# Minibinder design against control of competence regulator ComK

The target is control of competence regulator ComK (YlbF/YmcA-like) from Cuneatibacter caecimuris.

Target sequence: MFSTLKEKLDFEYSNFYMLQMLSPKACIYRSAAEIDAKRRITRKLSTYHITSEDERKLLKLENLLDIIYDHLVDVEDFSDAMIINAAMDLISEVKDGK

Starting binder sequence: SNMEEEAKEMAKVVAEKVGSKKLGEELLKVMEEDPVLMMSFVQLFKIIQKKGDVTKEKVIIMLELLLIPAKNKEEKDVLEKMIEKAEN

Structure prediction before any mutation:
Amino acid sequence: MFSTLKEKLDFEYSNFYMLQMLSPKACIYRSAAEIDAKRRITRKLSTYHITSEDERKLLKLENLLDIIYDHLVDVEDFSDAMIINAAMDLISEVKDGK
Amino acid sequence: SNMEEEAKEMAKVVAEKVGSKKLGEELLKVMEEDPVLMMSFVQLFKIIQKKGDVTKEKVIIMLELLLIPAKNKEEKDVLEKMIEKAEN
């Protein structure tokens, strides 16, 4: 399993990117914004300093990249600040014993 | 483990498409020391395989994506050599 958030996000991003590259051309054109946004999410969260405890909470979430991306789409805000806020909200929602 | 056995067989296919058995063996060696890289390799290969034939062009894309999780110069050098070999 992944020991760092960077490892997890790199794995999820590369899988997503391969799926886009194997898709028909029309699908690729529509996904350019998603490709860019997910790359930015990966980069920002890989370099942002969080506690080891908070990192462990994020490592538990399946499809973390998709969850954060979908939130940014919902709020129509793709800023670095919103990427961080989305991650912190997810951390606050992860509970032991769930 | 099953993943290691899968990676070994997949590396043979990748080596064939690249045109170098030696580079395929080098790739397997670096992956045996880096479970995250091995997992990425296996998952990307499975994505390609589910979408149809494993072609040289798809293998090149896979190798380029593996540069993202690669941790050190040895891993990156093997991947870059394989890409260069496959493109020539």

All structures and binding outcomes here are computed, and none has been tested by experiment.

## Candidate 1

Binder Asn2, in helix 1 and without steady target contact, changes to Lys. Predicted binding is reduced relative to the starting design, which remains the incumbent, the best design so far. The candidate has no reliable bound pose, a result the contacts do not explain.

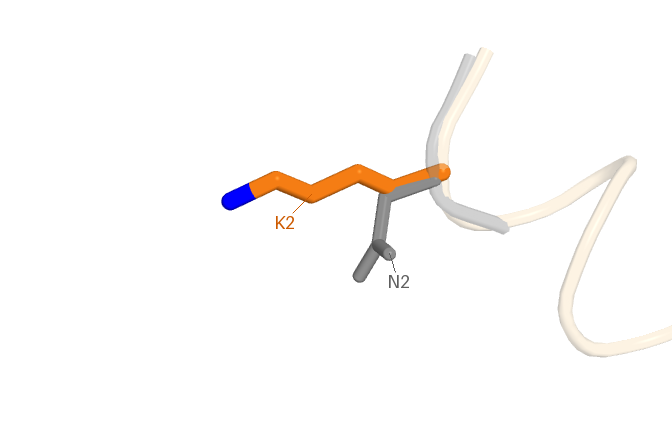
Asn2 to Lys overlaid on the earlier pose, with the old side chain gray, the new one orange and no target residue (blue in close-ups) near enough to draw. Here and below, any dashes link polar atoms that lie close in one sampled model; the text goes by what most predictions agree on, which may be fewer bonds.

## Candidate 2

The mutation is Leu65 to Phe, in binder helix 4, where the leucine rests against target Tyr17 and Met18. Computed binding goes down sharply, and the incumbent stays. No convincing complex emerges, perhaps because the rigid ring needs more room than the target helix leaves.

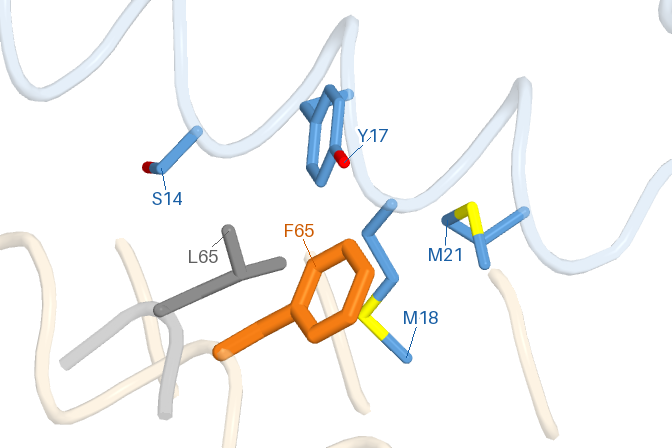
Leu65 to Phe, with target Ser14, Tyr17, Met18 and Met21.

## Candidate 3

The same contact with target Tyr17 and Met18 is altered by Leu65 to Ala. This comes out ahead in the prediction and becomes the incumbent.

Ala65 keeps only Met18, but its neighbors shift. Binder Leu44, Ile61 and Ile68 gain target Asn15, Leu22 and Ser14, respectively, while binder Ile47 loses Asn15. A small side chain probably lets the helices settle closer, which would also account for the result with Phe.

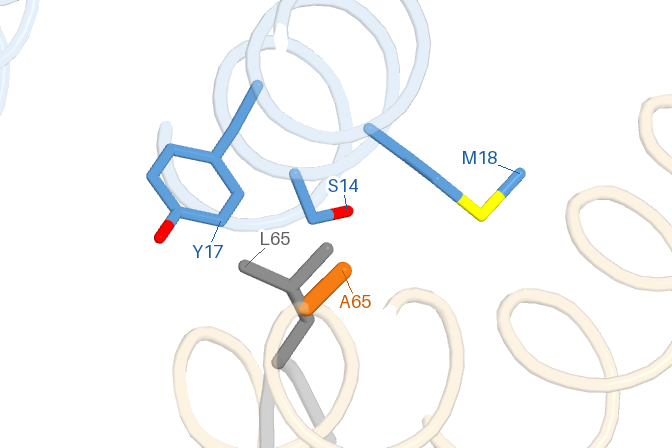
Leu65 to Ala, with target Ser14, Tyr17 and Met18.

## Candidate 4

Binder helix 3 takes Met39 to Trp and Lys51 to Met. Met39 lies against target Met1, Phe2 and Phe11, and Lys51 against target Leu22. Predicted binding is essentially unchanged, so neither mutation is kept.

Both replacements keep the same partners, while binder Val36 gains target Glu7 and binder Ala65 gains target Ser14. The original methionine and the hydrocarbon stem of lysine may already cover these nonpolar surfaces adequately.

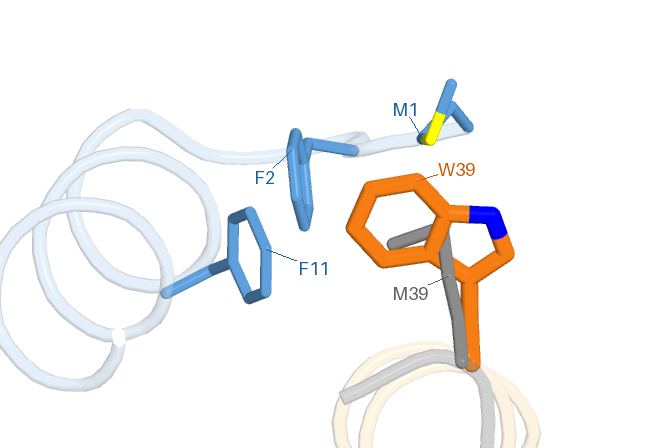
Met39 to Trp, with target Met1, Phe2 and Phe11.

## Candidate 5

This candidate combines Leu44 to Gln and Ile47 to Val in helix 3 with Lys73 to Glu in helix 5. Leu44 touches target Asn15 and Met18, Ile47 touches Met18, and Lys73 has no stable target partner. The combination is expected to enhance affinity, and all three mutations enter the incumbent.

Gln44 hydrogen-bonds to target Ser14 and Asn15 while still meeting Met18. Val47 also keeps Met18, and Glu73 stays off the interface. Target Ser14 gains a hydrogen bond with the binder's Ala65 backbone and a contact with binder Pro69. An amide plausibly suits this polar patch better than leucine, which cannot hydrogen-bond through its side chain, but no mutation is isolated here.

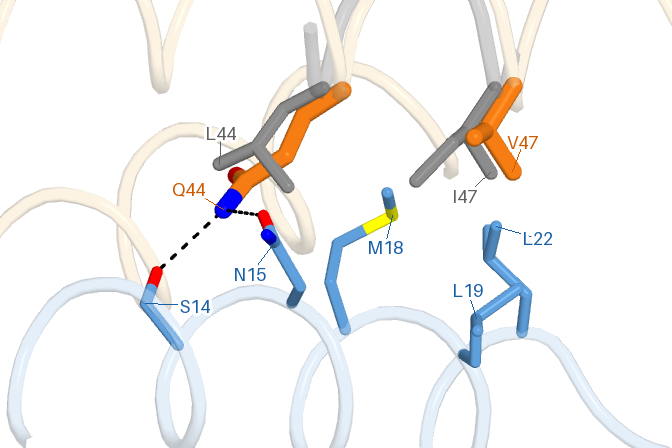
Leu44 to Gln and Ile47 to Val, with target Ser14, Asn15, Met18, Leu19 and Leu22.

## Candidate 6

The mutations are Ala11 to Val in helix 1, Gln44 to Asn, and Glu75 to Ala in helix 5. Only Gln44 engages the target, bonding to Ser14 and Asn15 and leaning on Met18. The set is computed to be unfavorable and is dropped.

Asn44 retains those interactions, the other two sites remain out of contact, and binder Pro69 gains target Asp10. The contacts do not explain the decline. A shorter amide might bond with poorer geometry, or the other mutations might disturb the binder's fold.

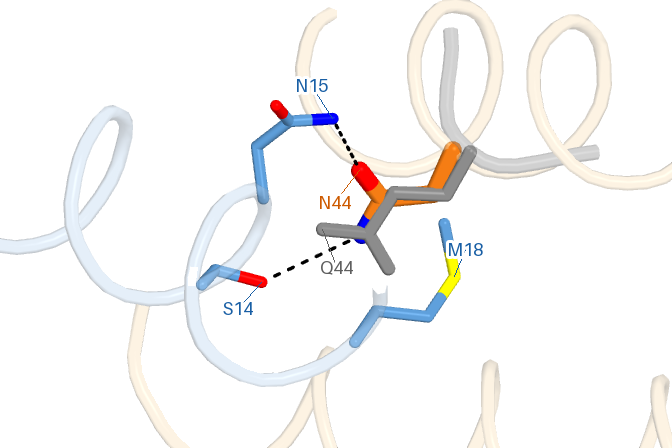
Gln44 to Asn, with target Ser14, Asn15 and Met18.

## Candidate 7

Ser40 to Met and Val47 to Leu enlarge helix 3 residues that touch target Phe11 and Met18, respectively. The pair comes out behind in the prediction, leaving the incumbent in place.

Each keeps its partner, but binder Pro69 loses target Ser14. Added bulk at either site may nudge the binder out of its close fit.

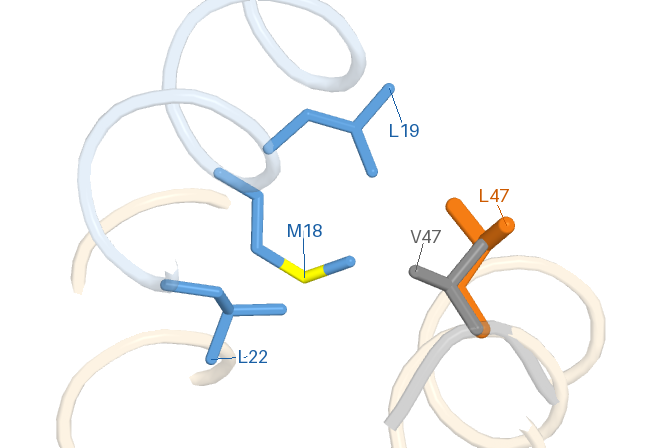
Val47 to Leu, with target Met18, Leu19 and Leu22.

## Candidate 8

Ile68 to Phe in helix 4 accompanies Pro69 to Arg in the following loop. Ile68 spans target Asp10, Tyr13, Ser14 and Tyr17, and Pro69 touches Ser14. Predicted binding is greatly reduced, and the pair is discarded.

Phe68 keeps the tyrosines and reaches target Arg39, but leaves Asp10 and Ser14. Arg69 trades Ser14 for Asp10, and binder Met39 loses target Phe2. The ring may fit poorly against the target helix, and removing proline may loosen the loop.

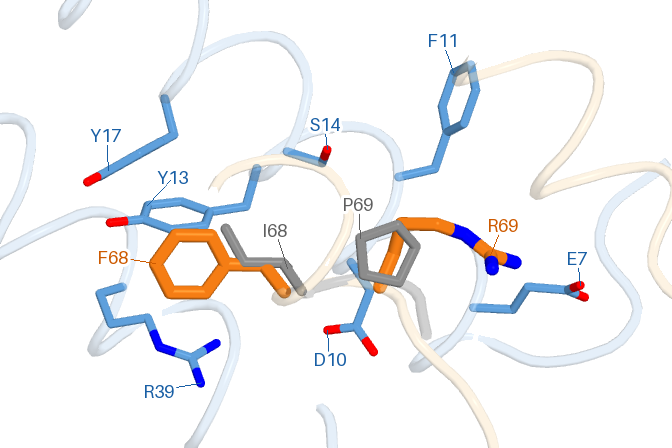
Ile68 to Phe and Pro69 to Arg, with target residues including Asp10, Tyr13, Ser14, Tyr17 and Arg39.

## Candidate 9

Helix 4 receives Met62 to Ile, Ala65 to Pro and Ile68 to Met. Met62 grazes target Met18, Ala65 touches Met18 and bonds to target Ser14 through its backbone, and Ile68 covers target Asp10, Tyr13, Ser14 and Tyr17. Computed binding drops steeply, so the incumbent holds.

The binder cannot be placed with confidence. Proline is a likely contributor because it lacks the backbone NH that sustains a helix, though the other mutations may share the cost.

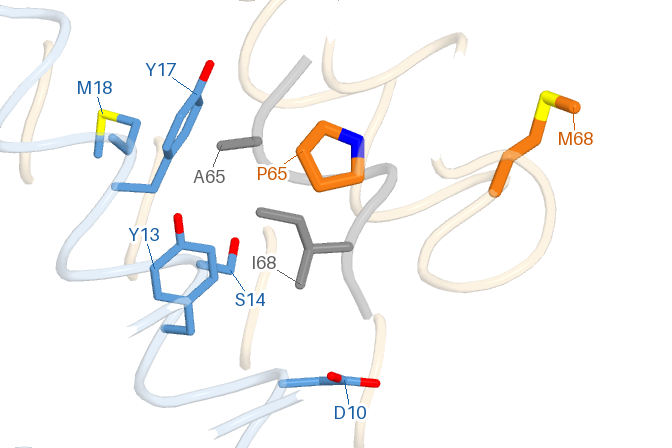
Ile68 to Met and Ala65 to Pro overlaid on the earlier pose, with target Asp10, Tyr13, Ser14, Tyr17 and Met18.

## Candidate 10

Ile61 to Met changes a helix 4 residue nestled against target Met18, Met21 and Leu22. The mutation is expected to reduce affinity and is not kept.

Met61 touches Met21 and Leu22 but no longer Met18. A long, flexible chain may sit less well here than a compact one that branches next to the backbone.

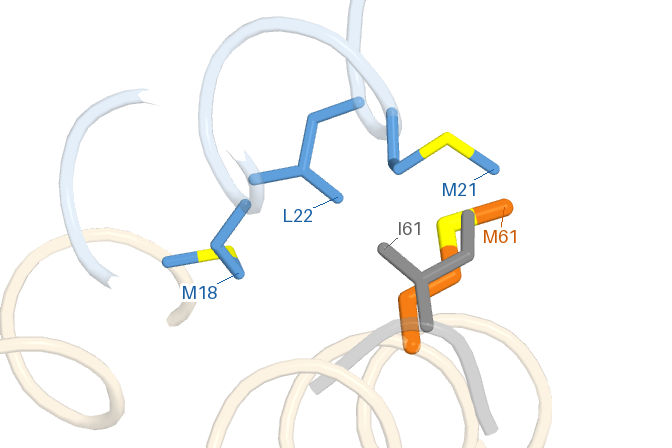
Ile61 to Met, with target Met18, Met21 and Leu22.

## Candidate 11

Ile61 to Met is now paired with Ile68 to Val. Ile61 meets target Met18, Met21 and Leu22, while Ile68 meets target Asp10, Tyr13, Ser14 and Tyr17. The candidate falls far behind the incumbent in the prediction and is set aside.

This time Met61 keeps Met18 and loses Leu22, and Val68 loses Tyr17. The decline is larger than with Met61 alone, suggesting that shortening residue 68 adds its own cost.

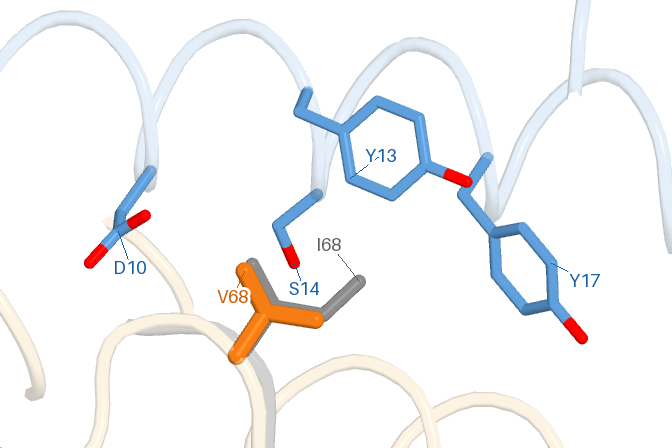
Ile68 to Val, with target Asp10, Tyr13, Ser14 and Tyr17.

## Candidate 12

Ser40 to Ala alters a contact with target Phe11, and Ile61 to Thr alters the packing against target Met18, Met21 and Leu22. Predicted binding is improved, and this candidate becomes the incumbent.

Ala40 keeps Phe11, Thr61 keeps Met21 and Leu22, and binder Gln44 adds packing against target Asn15. Alanine favors helices and offers the aromatic ring a small nonpolar surface, while threonine preserves isoleucine's branching with less bulk. Either could be responsible. Thr61 gives up Met18 just as Met61 does in candidate 10, so that contact appears dispensable.

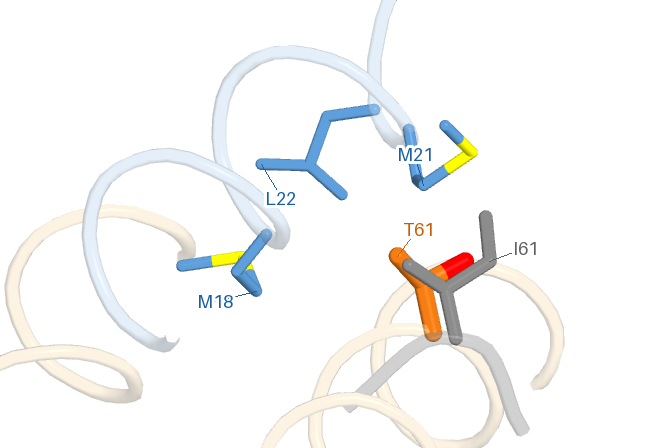
Ile61 to Thr, with target Met18, Met21 and Leu22.

## Candidate 13

The mutations are Val36 to Gln and Gln43 to Pro, both in helix 3. Val36 touches target Phe2 and Phe11, and Gln43 touches Phe11. Computed binding goes down, and neither is carried forward.

Gln36 keeps Phe2 and hydrogen-bonds to the backbone of target Met1, but binder residues 36, 39 and 43 all lose Phe11. Binder Gln44 also loses its packing on target Asn15, and binder Val47 loses target Leu19. Such widespread losses suggest that proline distorts the helix, although Gln36 may contribute.

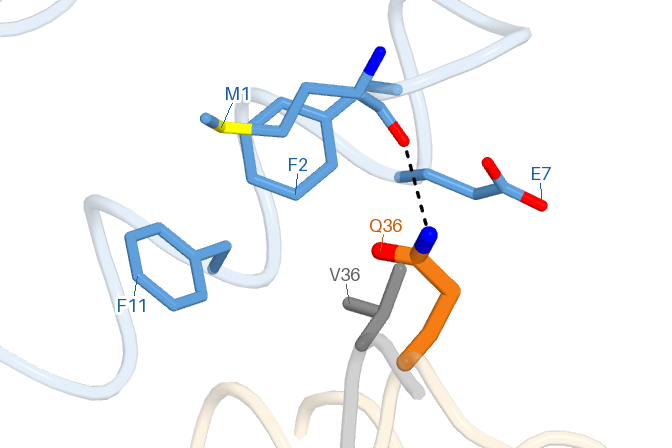
Val36 to Gln, with target Met1, Phe2, Glu7 and Phe11.

## Candidate 14

Ile68 to Val is tested alone, at the site covering target Asp10, Tyr13, Ser14 and Tyr17. It is computed to be unfavorable, so the incumbent retains isoleucine.

Val68 holds Asp10 and Tyr13 but loses Ser14 and Tyr17. Both valine candidates miss Tyr17, suggesting that isoleucine's extra carbon provides useful reach.

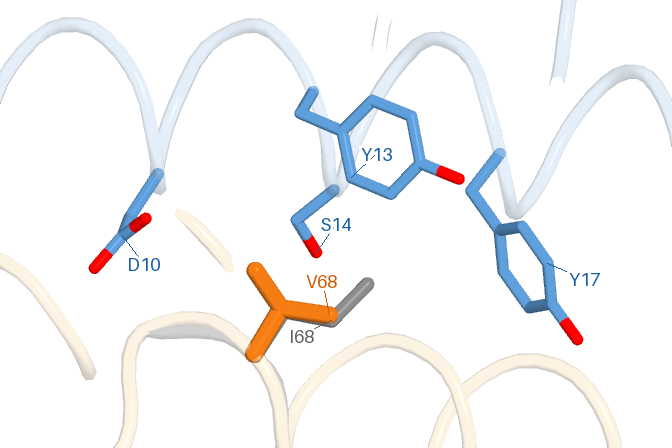
Ile68 to Val, with target Asp10, Tyr13, Ser14 and Tyr17.

## Candidate 15

Gln44 to Asn joins Lys51 to Met. Gln44 bonds to target Ser14 and Asn15 and lies against Asn15 and Met18, while Lys51 touches target Leu22. The pair is expected to reduce affinity and is not adopted.

Asn44 keeps the hydrogen bonds and Met18 but loses the packing on Asn15. Met51 keeps Leu22, and binder Ile48 and Met62 gain Met18. Because Met51 also appears in the neutral candidate 4, the shorter amide is the likelier cause, though it is not isolated.

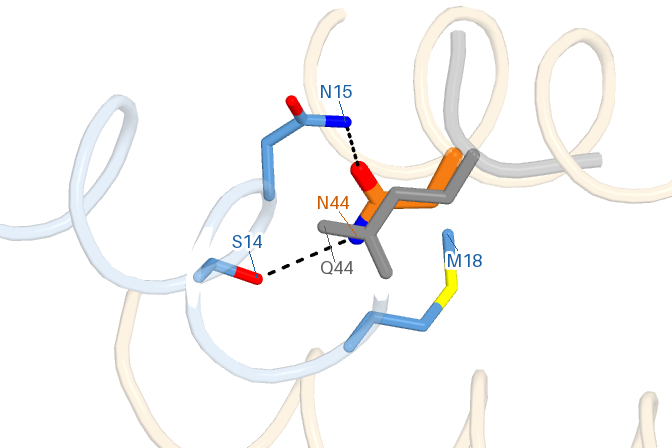
Gln44 to Asn, with target Ser14, Asn15 and Met18.

## Candidate 16

This candidate carries Ala40 to Ser, Gln44 to Asn and Lys71 to Gly. Ala40 touches target Phe11, and Gln44 engages target Ser14, Asn15 and Met18. Lys71, in the loop after helix 4, forms a salt bridge with target Glu7. Predicted binding is much reduced, and the incumbent stands.

Gly71 leaves the interface. Ser40 keeps Phe11, Asn44 again keeps its hydrogen bonds without packing on Asn15, and binder Met62 gains Met18. The lost charge pair and a more flexible loop may be why this decline exceeds the others involving Asn44, but Ser40 could add to it.

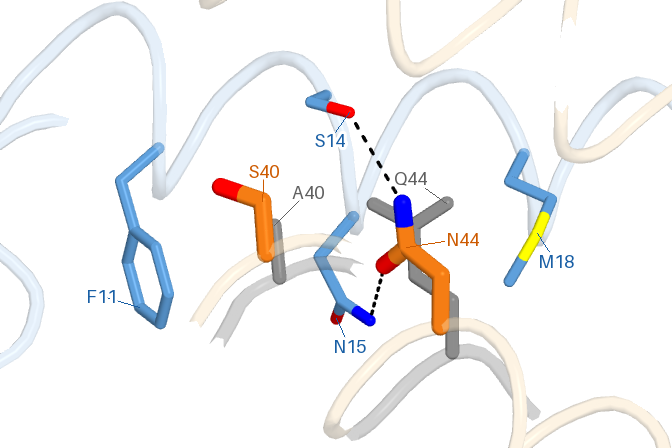
Gln44 to Asn and Ala40 to Ser, with target Phe11, Ser14, Asn15 and Met18.

## Candidate 17

Ala65 to Met and Ile68 to Tyr enlarge neighboring residues on helix 4. Ala65 meets target Met18 and bonds to target Ser14 through its backbone, while Ile68 spans target Asp10, Tyr13, Ser14 and Tyr17. The pair is computed to be strongly unfavorable and is dropped.

No dependable pose results. Crowding is a plausible cause, consistent with the earlier phenylalanines at both positions.

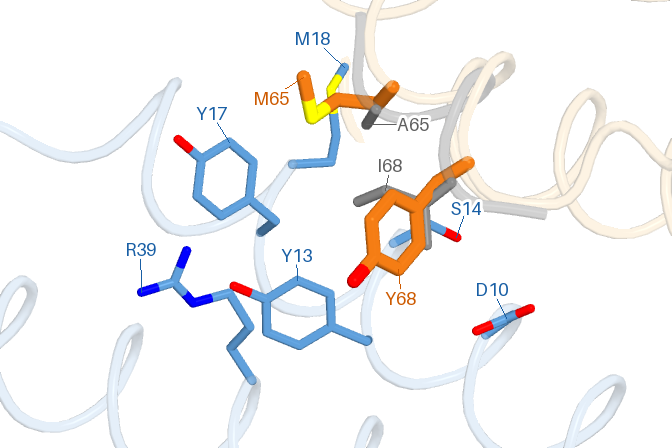
Ile68 to Tyr and Ala65 to Met, with target Asp10, Tyr13, Ser14, Tyr17, Met18 and Arg39.

## Candidate 18

The mutations are Met39 to Phe, Gln44 to Leu and Ala65 to Gln. Met39 touches target Phe2 and Phe11, while Gln44 and the Ala65 backbone both bond to target Ser14. Both also touch target Met18, and Gln44 bonds to target Asn15. Computed binding goes down heavily, leaving the incumbent unchanged.

The binder's placement becomes uncertain. Leu44 cannot make the amide's hydrogen bonds, and Gln65 restores bulk at an apparently tight site. Phe39 seems less suspect, since candidate 4 accommodates Trp there.

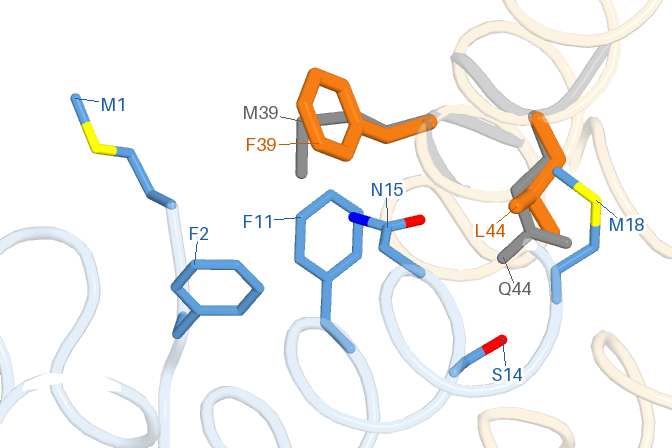
Gln44 to Leu and Met39 to Phe overlaid on the earlier pose, with target Met1, Phe2, Phe11, Ser14, Asn15 and Met18.

## Candidate 19

Gln43 to Arg is combined with Ala65 to Ser and Ile68 to Leu. Gln43 rests on target Phe11, Ala65 engages target Ser14 and Met18, and Ile68 covers target Asp10, Tyr13, Ser14 and Tyr17. The candidate comes out far behind in the prediction and is not kept.

Arg43 only brushes target Phe11 and Asn15. Ser65 keeps Met18 without the backbone bond to Ser14, and Leu68 loses Ser14 and Tyr17. Leucine has isoleucine's volume, so shape may matter at 68, but the separate effects are unresolved.

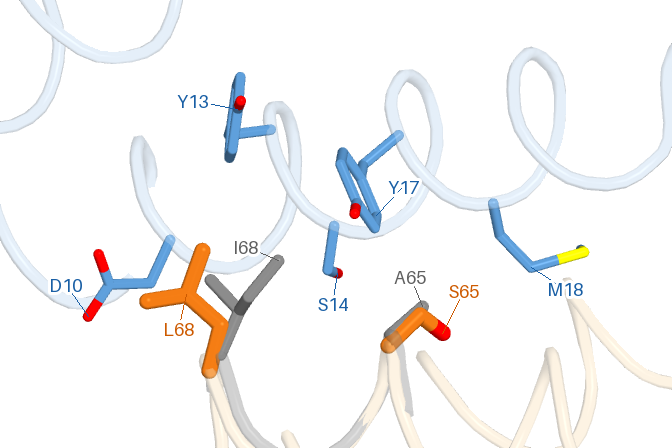
Ile68 to Leu and Ala65 to Ser, with target Asp10, Tyr13, Ser14, Tyr17 and Met18.

## The resulting design

Candidate 12 is the best overall, with a confidently modelled interface and predicted binding far better than at the start. It carries Ser40 to Ala, Leu44 to Gln, Ile47 to Val, Ile61 to Thr, Leu65 to Ala and Lys73 to Glu.

Final binder sequence: SNMEEEAKEMAKVVAEKVGSKKLGEELLKVMEEDPVLMMAFVQQFKVIQKKGDVTKEKVITMLEALLIPAKNEEEKDVLEKMIEKAEN

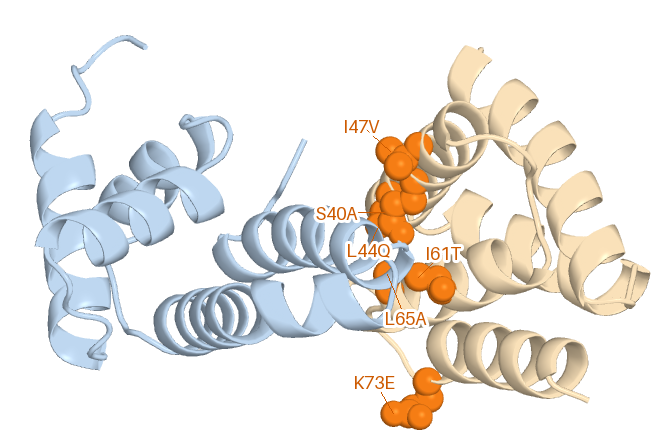
The whole final complex, with the target pale blue, the binder pale orange and side chains that differ from the start as orange spheres.

## What this target wants from a binder

The predictions favor binder helices 3 and 4 lying close against the target's helical stretch from Glu7 to Leu22. At the center, they favor alanine at binder position 65, beside target Met18, and glutamine at 44, whose amide bonds to target Ser14 and Asn15. Position 68 does best with isoleucine, which spans target Asp10, Tyr13, Ser14 and Tyr17. The evidence is most direct for 65 and 68, where single mutations are tested.

Around this center, the favored design has mostly compact or nonpolar side chains. Binder Val36 and Met39 cover target Phe2 and Phe11, with binder Ala40 and Gln43 also on Phe11. Binder Val47 meets target Met18 and Leu19, and binder Thr61 meets target Met21 and Leu22, with the stems of binder Lys51 and Lys58 flanking Leu22. In the binder's loop, Pro69 rests on target Asp10 and Ser14, and Lys71 supplies a positive charge for target Glu7.

The predictions argue against bulk at binder position 65, valine at 68 and methionine at 61. With less certainty, since these appear only in combinations, they also disfavor aromatic rings or leucine at 68, asparagine at 44, added bulk at 40 and 47, loss of Lys71, and proline within either contact helix.